The target is nucleoid-associated protein CVH13_00338 from Dehalococcoides.

Target sequence: MNMNMIKQAMELKSKLDKAQKELAKIVVETESAKGAIKIKMNGQQKVLSLSISSEIINPAKPKDLENALTKAFNDAYEETKKEGSKQMQGLIGDVKIPGLM

Starting minibinder: SEEERYKGYEKLFLDLVRLLRKLIKMGNRVGEGKFEPIKRNHERLLAYYEGLAREFKRERIAARRAAEAAQ

In silico complex, binder last:
């Protein structure tokens, strides 16, 4: 029952909660299939929009669309991780472990 | 109540664990070599707060049993 430890944990949680909310404001747009697929995703990895050009839709080859979408979502996920990490790196890099210093 | 207080502390530390896990996942890509000391610090914080969450879970359960025995 160390009140200093609880207060420090509450302050850290507040700081991390704010950082999570700031992540929602980071928006990236990625493309695949030469621009035929566009995805907007935010830093909390919520898909904000998906655009598929009709020219990539081929009923005889559904696997091509599936492969392109899989790549597009993975690329969007990685790009949001990259941008989010940049913003969080300075914030979290100087956080010390309470009671272990 | 004492049980509710310990439940509150348990939740605080579990929330911290959840948030730290998200940050560790997000940080694994950027500047891989330069990020390693930051990743170790986050992993140490994660283990620390995981331990505290377990400790306060045990305290919550003990407080519940003590209250039940007093009835």
């Amino acid at each position: 029952m160390n009140m200093n430890m609880i207060k420090q944990a509450m302050e850290l949680k507040s700081k991390l909660d704010k950082a999570q909310k700031e992540l929602a404001k980071i928006v990236v747009e990625t493309e695949s299939a030469k621009g035929a697929i566009k995805i907007k995703m935010n830093g909390q990895q919520k898909v904000l929009s998906l655009s598929i050009s009709s020219e990539i839709i081929n009923p005889a080859k559904p696997k091509d669309l599936e492969n392109a979408l899989t790549k597009a979502f993975n690329d969007a996920y990685e790009e949001t991780k990259k941008e989010g990490s940049k913003q969080m790196q300075g914030l979290i890099g100087d956080v010390k472990i309470p009671g272990l210093m | 109540s004492e049980e509710e207080r310990y439940k509150g502390y348990e939740k605080l530390f579990l929330d911290l664990v959840r948030l730290l896990r998200k940050l560790i996942k997000m940080g694994n890509r950027v500047g891989e070599g330069k990020f390693e000391p930051i990743k170790r610090n986050h992993e140490r914080l994660l283990a620390y707060y995981e331990g505290l969450a377990r400790e306060f879970k045990r305290e919550r359960i003990a407080a519940r049993r003590a209250a039940e025995a007093a009835q």

Every structure and outcome here comes from computation rather than measurement.

Is the binder replacement Asp15→Gln predicted to gain affinity? No, predicted affinity is about unchanged. This position in the binder's first helix rests against target Lys13 with either side chain, suggesting that the negative charge is dispensable here. The starting design remains the incumbent, the best so far.

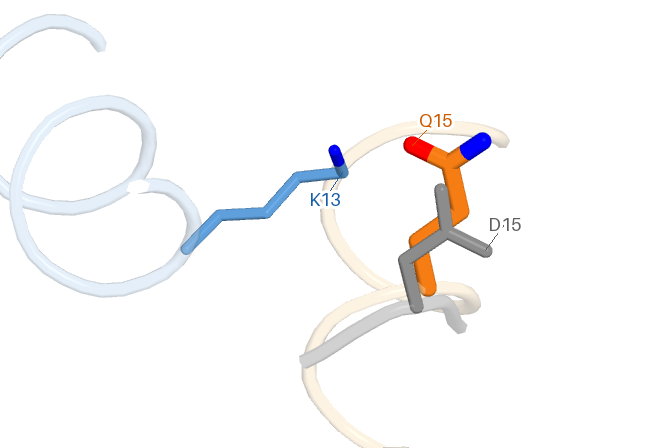
Asp15→Gln beside target Lys13, with the old side chain gray, the new one orange and the target residue blue. These views use one predicted model apiece and draw its polar contacts as dashes; only those that persist from model to model count as bonds in the text.

True or false: would a mutant with Arg5→Met and Met26→Leu outperform the incumbent? False, the two are predicted to tie. In the first helix, position 5 gives up only a faint touch on target Met1. Leu26 keeps methionine's contacts with target Leu23 and Gly84, apparently an adequate hydrophobic stand-in. It loses target Lys81, which now lies near the like-charged binder Arg29.

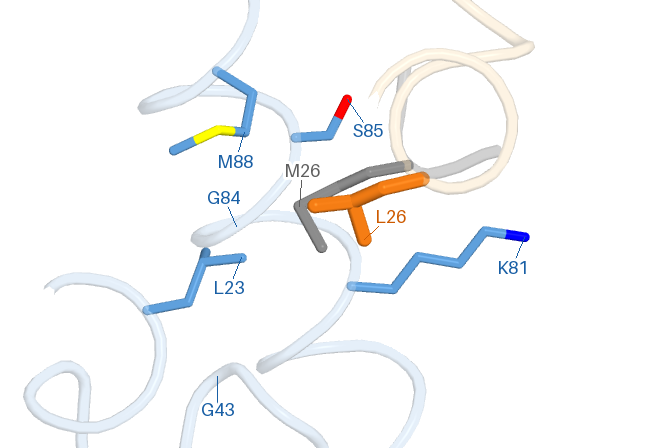
Met26→Leu among target Leu23, Lys81, Gly84 and Met88.

Does combining Lys25→Tyr with Tyr48→Met raise, lower or preserve predicted binding? It preserves it. Binder Lys25 only grazes target Lys81, so it has little to lose. In the second helix, Met48 gives up tyrosine's packing on target Ile97 and Pro98 and its hydrogen bond to the Pro98 backbone. Nearby contacts reshuffle, and new ones, such as binder Ile38 on target Ile92, may compensate.

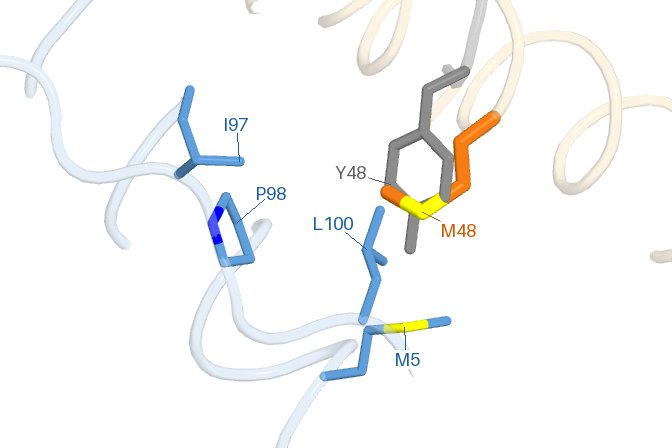
Tyr48→Met near target Met5, Ile97, Pro98 and Leu100.

Does Asp15→Gly improve or worsen modelled binding? It worsens it. Aspartate leans on target Lys13, whereas glycine hardly reaches it. Since glutamine is tolerated, the likely problem is having no side chain at all, perhaps compounded by glycine's tendency to loosen helices.

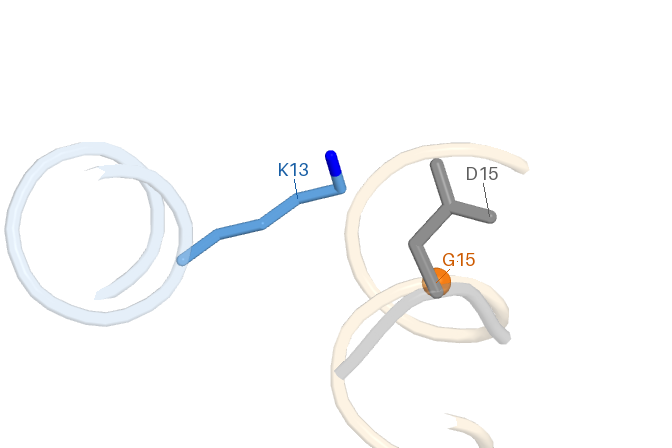
Asp15→Gly beside target Lys13.

Would you expect Lys22→Gln to make the binder stick better? No, predicted binding stays roughly where it is. A glancing contact between the first helix and target Gln20 becomes a hydrogen bond. Polar groups can also bond with water, which may explain why pairing them earns so little.

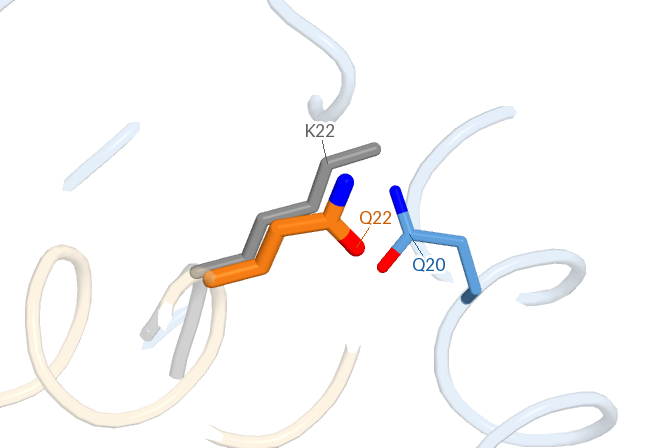
Lys22→Gln beside target Gln20.

True or false: with Tyr48→Phe, does the binder fall short of the incumbent? False, it is predicted to bind just as well. The ring stays on target Ile97 and Pro98 and picks up target Met5, which binder Leu52 releases. The hydrogen bond to the Pro98 backbone disappears with the hydroxyl, again at no evident cost.

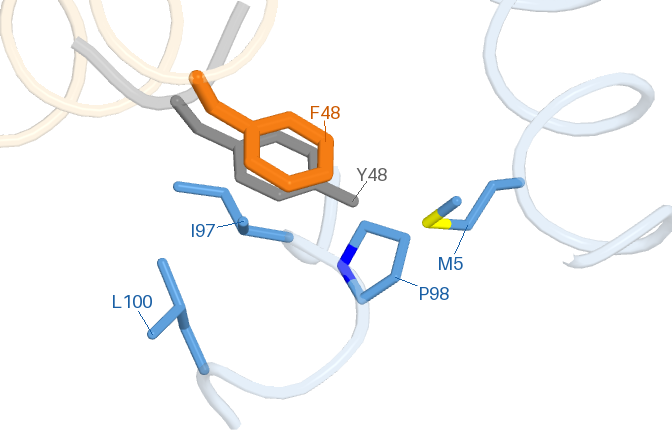
Tyr48→Phe with target Met5, Ile97, Pro98 and Leu100.

Is Tyr49→Ala a gain-of-affinity replacement? No, it sharply reduces predicted affinity. Tyr49 reaches from the second helix to target Leu12 and Pro98, and the alanine mutant cannot be placed reliably on the target. A methyl group is probably too small to bridge these two segments.

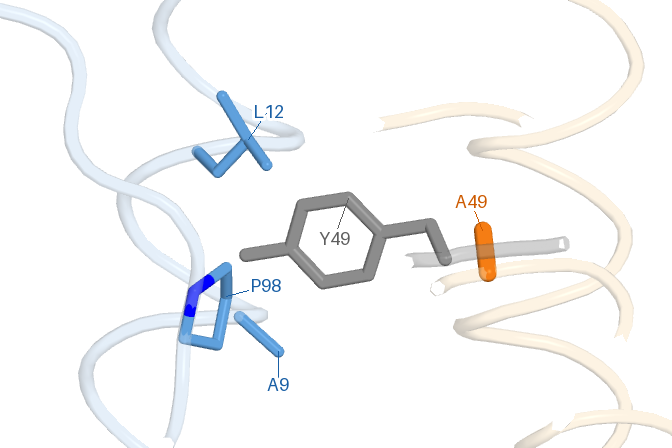
Tyr49→Ala near target Ala9, Leu12 and Pro98.

True or false: would Leu16→Val with Glu32→Asp beat the incumbent? True, this mutant is predicted to bind better and becomes the new incumbent. In the first helix, Val16 keeps leucine's contacts with target Leu12 and Lys13 but drops Ala9. Loop position 32 has no lasting target contact before or after. The contacts don't explain the gain, and neither replacement can claim it alone.

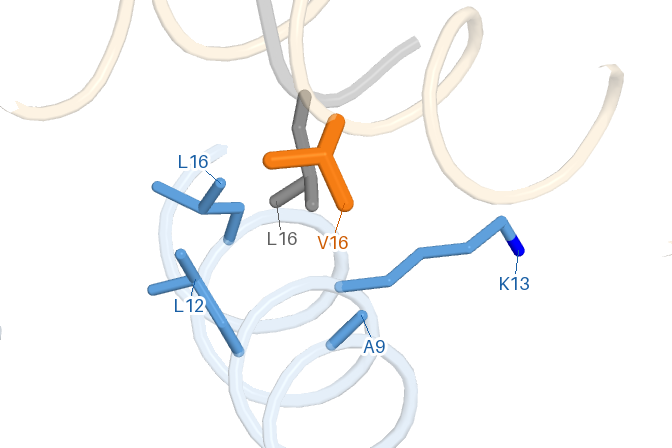
Leu16→Val among target Ala9, Leu12, Lys13 and Leu16.

Do Leu12→Tyr and Ile38→Val together raise, lower or preserve computed binding? They lower it greatly, leaving no dependable model of the complex. In the incumbent, binder Leu12 nestles against target Ala9, Met10 and Lys13, while Ile38 in the second helix meets target Gln89. Tyrosine may be too bulky for leucine's spot, though the shorter valine could contribute.

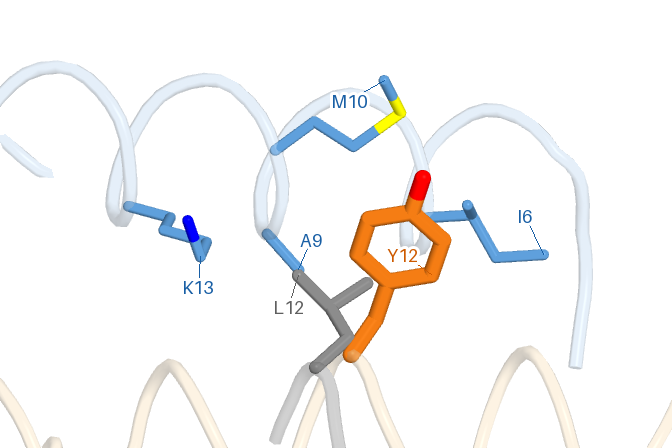
Leu12→Tyr with target Ile6, Ala9, Met10 and Lys13.

Can you tell whether Tyr48→Phe with Leu52→Val improves or worsens predicted binding? It worsens it. Phe48 again picks up target Met5, position 52 shifts from Met5 to Met1, and binder Tyr49 loses target Ala9. Because Tyr48→Phe alone is neutral in the starting design, the shortened side chain at 52 is the likelier cause.

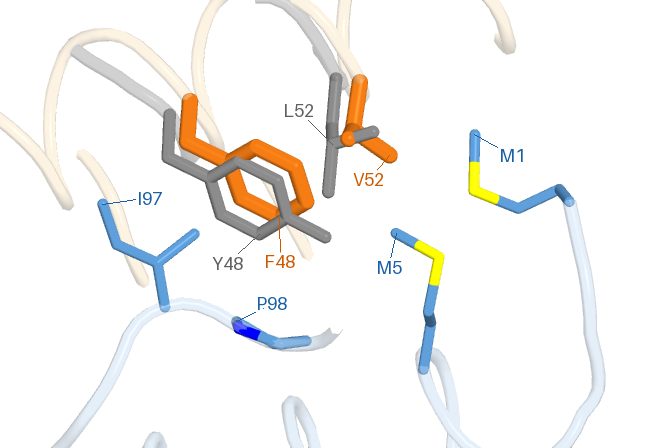
Tyr48→Phe and Leu52→Val near target Met1, Met5, Ile97 and Pro98.

What is your view: do Met26→Thr and Tyr49→Ile make the binder stick better? No, predicted binding is far worse. Met26 lies against target Leu23 and Gly84, but threonine only skims that region. Ile49 touches target Pro98 instead of Ala9 and Leu12. The result fits the earlier suggestion that position 49 needs a large side chain, although both replacements may hurt.

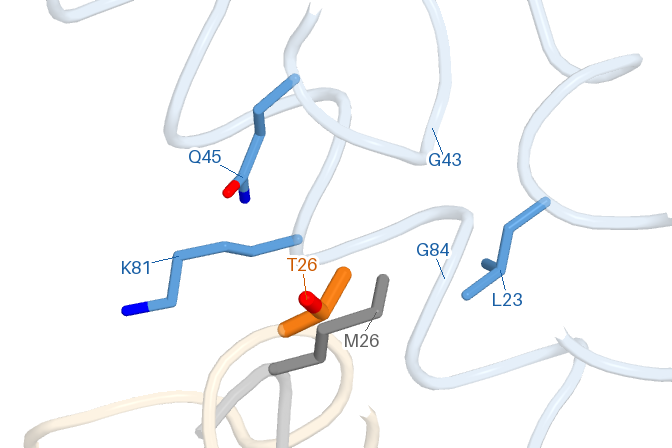
Met26→Thr among target Leu23, Gln45, Lys81 and Gly84.

True or false: with Val30→Leu and Phe35→Leu, does the binder fall behind the incumbent? False, it is predicted to bind better, and both replacements carry forward. Neither old residue holds steady contact with the target. Now Leu30, late in the first helix, reaches target Lys81 and Gly84, and Leu35, early in the second, meets Ser85 and Met88. Leucine's shape seems to suit this target helix, though the two effects cannot be separated. Elsewhere, binder Asp15 gains a salt bridge to target Lys13.

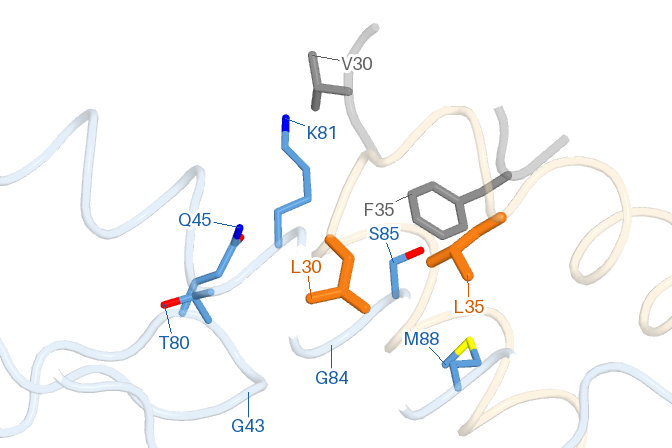
Val30→Leu and Phe35→Leu near target Lys81, Gly84, Ser85 and Met88, with the old binder laid onto the new pose.

Does Arg5→Phe with Tyr9→Phe bring a gain in affinity? No, computed affinity is about the same. Position 5 merely brushes target Met1 either way. Phe9 loses tyrosine's contact with Met1 but stays on target Ile6, suggesting that the ring serves well enough without its hydroxyl.

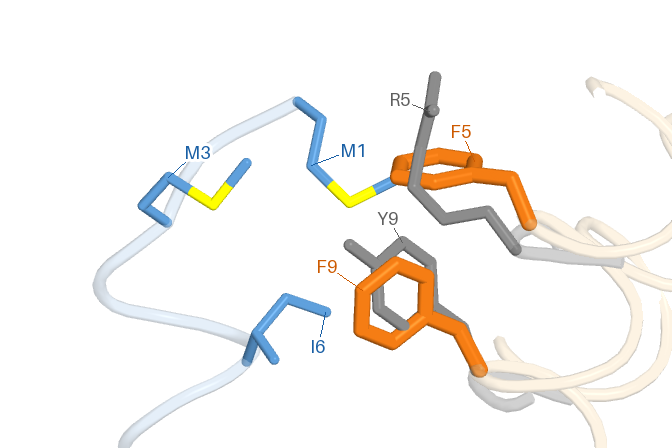
Tyr9→Phe and Arg5→Phe beside target Met1, Met3 and Ile6.

True or false: would Leu12→Phe with Lys22→Asn outperform the incumbent? False, it is predicted to underperform badly. Phe12 retains leucine's partners, target Ala9, Met10 and Lys13, but its neighbors suffer: binder Phe13 loses target Ile6, Val16 loses target Leu12, and Asp15 loses its salt bridge. The ring may be wedging the helices apart, consistent with the Tyr12 mutant. However, Asn22 also has less contact with target Gln20 than lysine does, and neither mutant isolates position 12.

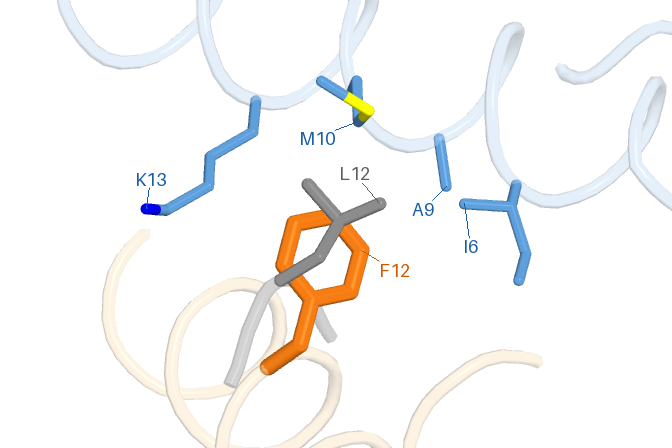
Leu12→Phe with target Ile6, Ala9, Met10 and Lys13.

Do Leu19→Met and Lys22→Leu raise, lower or preserve predicted binding? They lower it. Midway along the first helix, Met19 keeps target Lys13 and Leu16 but loses Asp17, while Leu22 scarcely reaches target Gln20, where lysine packs. Binder Leu12 also slips off target Lys13. Thinner packing along this stretch plausibly explains the drop.

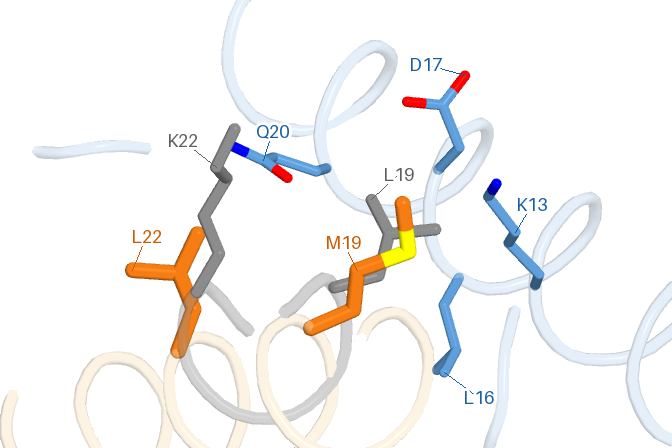
Leu19→Met and Lys22→Leu along target Lys13, Leu16, Asp17 and Gln20.

Would you say Phe13→Asp and Leu20→Ile make the binder stick better? No, modelled binding is much worse, and no trustworthy arrangement of the complex emerges. In the incumbent's first helix, Phe13 covers target Ile6 and Ala9, and Leu20 meets target Leu16. Putting a charge against that greasy patch is probably costly, though isoleucine's different branching may also matter.

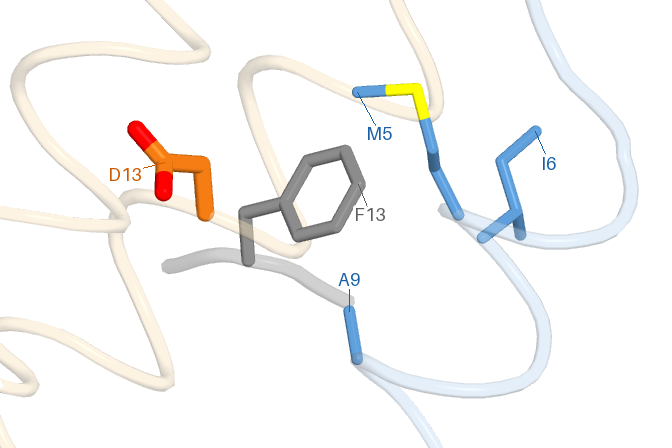
Phe13→Asp near target Met5, Ile6 and Ala9.

True or false: with Gly27→Met, does the binder hold the target less well than the incumbent? False, it is predicted to bind better and takes over as incumbent. Glycine, late in the first helix, makes only fleeting contact with target Met88. Methionine settles against both Met88 and Ile92, apparently filling vacant hydrophobic space. Binder Leu30, Ile38 and His42 also gain contacts with target Met88, Ile92 and Val95, respectively.

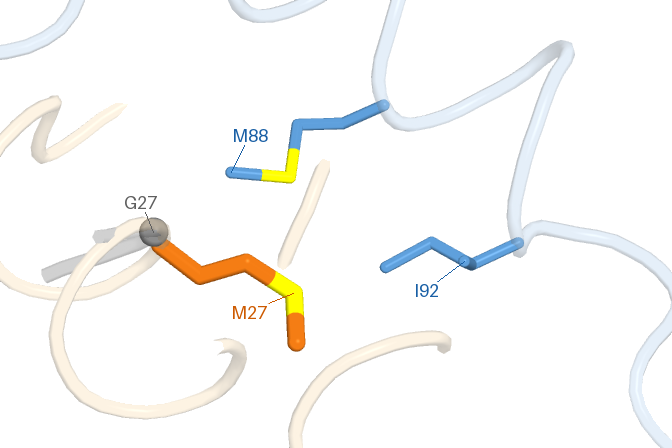
Gly27→Met beside target Met88 and Ile92.

Is Leu23→Phe with Leu30→Tyr a gain-of-affinity pair? No, it reduces predicted affinity. Phe23 adds target Ala19, Leu23 and Met88 to leucine's partners, and Tyr30 adds packing plus a hydrogen bond to the backbone of target Gly43. Yet binder Asp15 loses its salt bridge, Leu19 loses target Asp17, and Asp32 loses target Lys81. The larger rings may buy local contact at the expense of the overall fit.

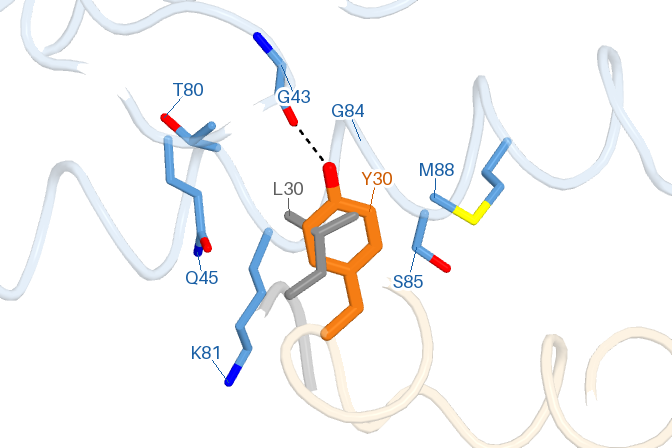
Leu30→Tyr among target Gly43, Gln45, Lys81, Gly84, Ser85 and Met88.

The best design overall carries Leu16→Val, Gly27→Met, Val30→Leu, Glu32→Asp and Phe35→Leu, and is predicted to bind far better than the start.

Its sequence: SEEERYKGYEKLFLDVVRLLRKLIKMMNRLGDGKLEPIKRNHERLLAYYEGLAREFKRERIAARRAAEAAQ

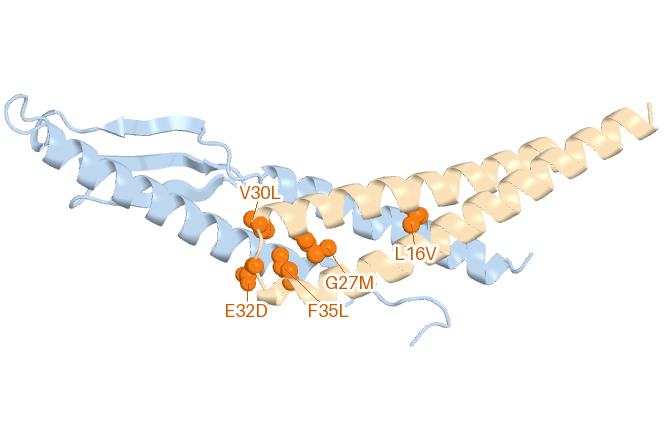
The whole final complex, with the target pale blue, the binder pale orange and side chains that differ from the start as orange spheres.

The predictions favor a closely fitted hydrophobic stripe along the binder's first helix. Leu12, Phe13, Val16, Leu19, Leu20 and Leu23 follow the target from Ile6 to Gln20, while aspartate or glutamine at binder position 15 meets target Lys13. Around the binder's loop, they favor flexible aliphatic side chains, Met27, Leu30 and Leu35, against the target patch centered on Met88. Methionine at 27 has the clearest support, because it improves the prediction on its own. In the second helix, they favor keeping the large Tyr49 against target Ala9 and Leu12, and probably Leu52 against target Met5. Binder positions 5, 25 and 48 look more forgiving.

The predictions argue against stripping binder position 15 to glycine or 49 to alanine. With less certainty, since these replacements come in pairs, they also disfavor a negative charge at 13 and aromatic rings at 12, 23 and 30. Added bulk appears to help where it fills a gap and lets the rest of the interface stay seated.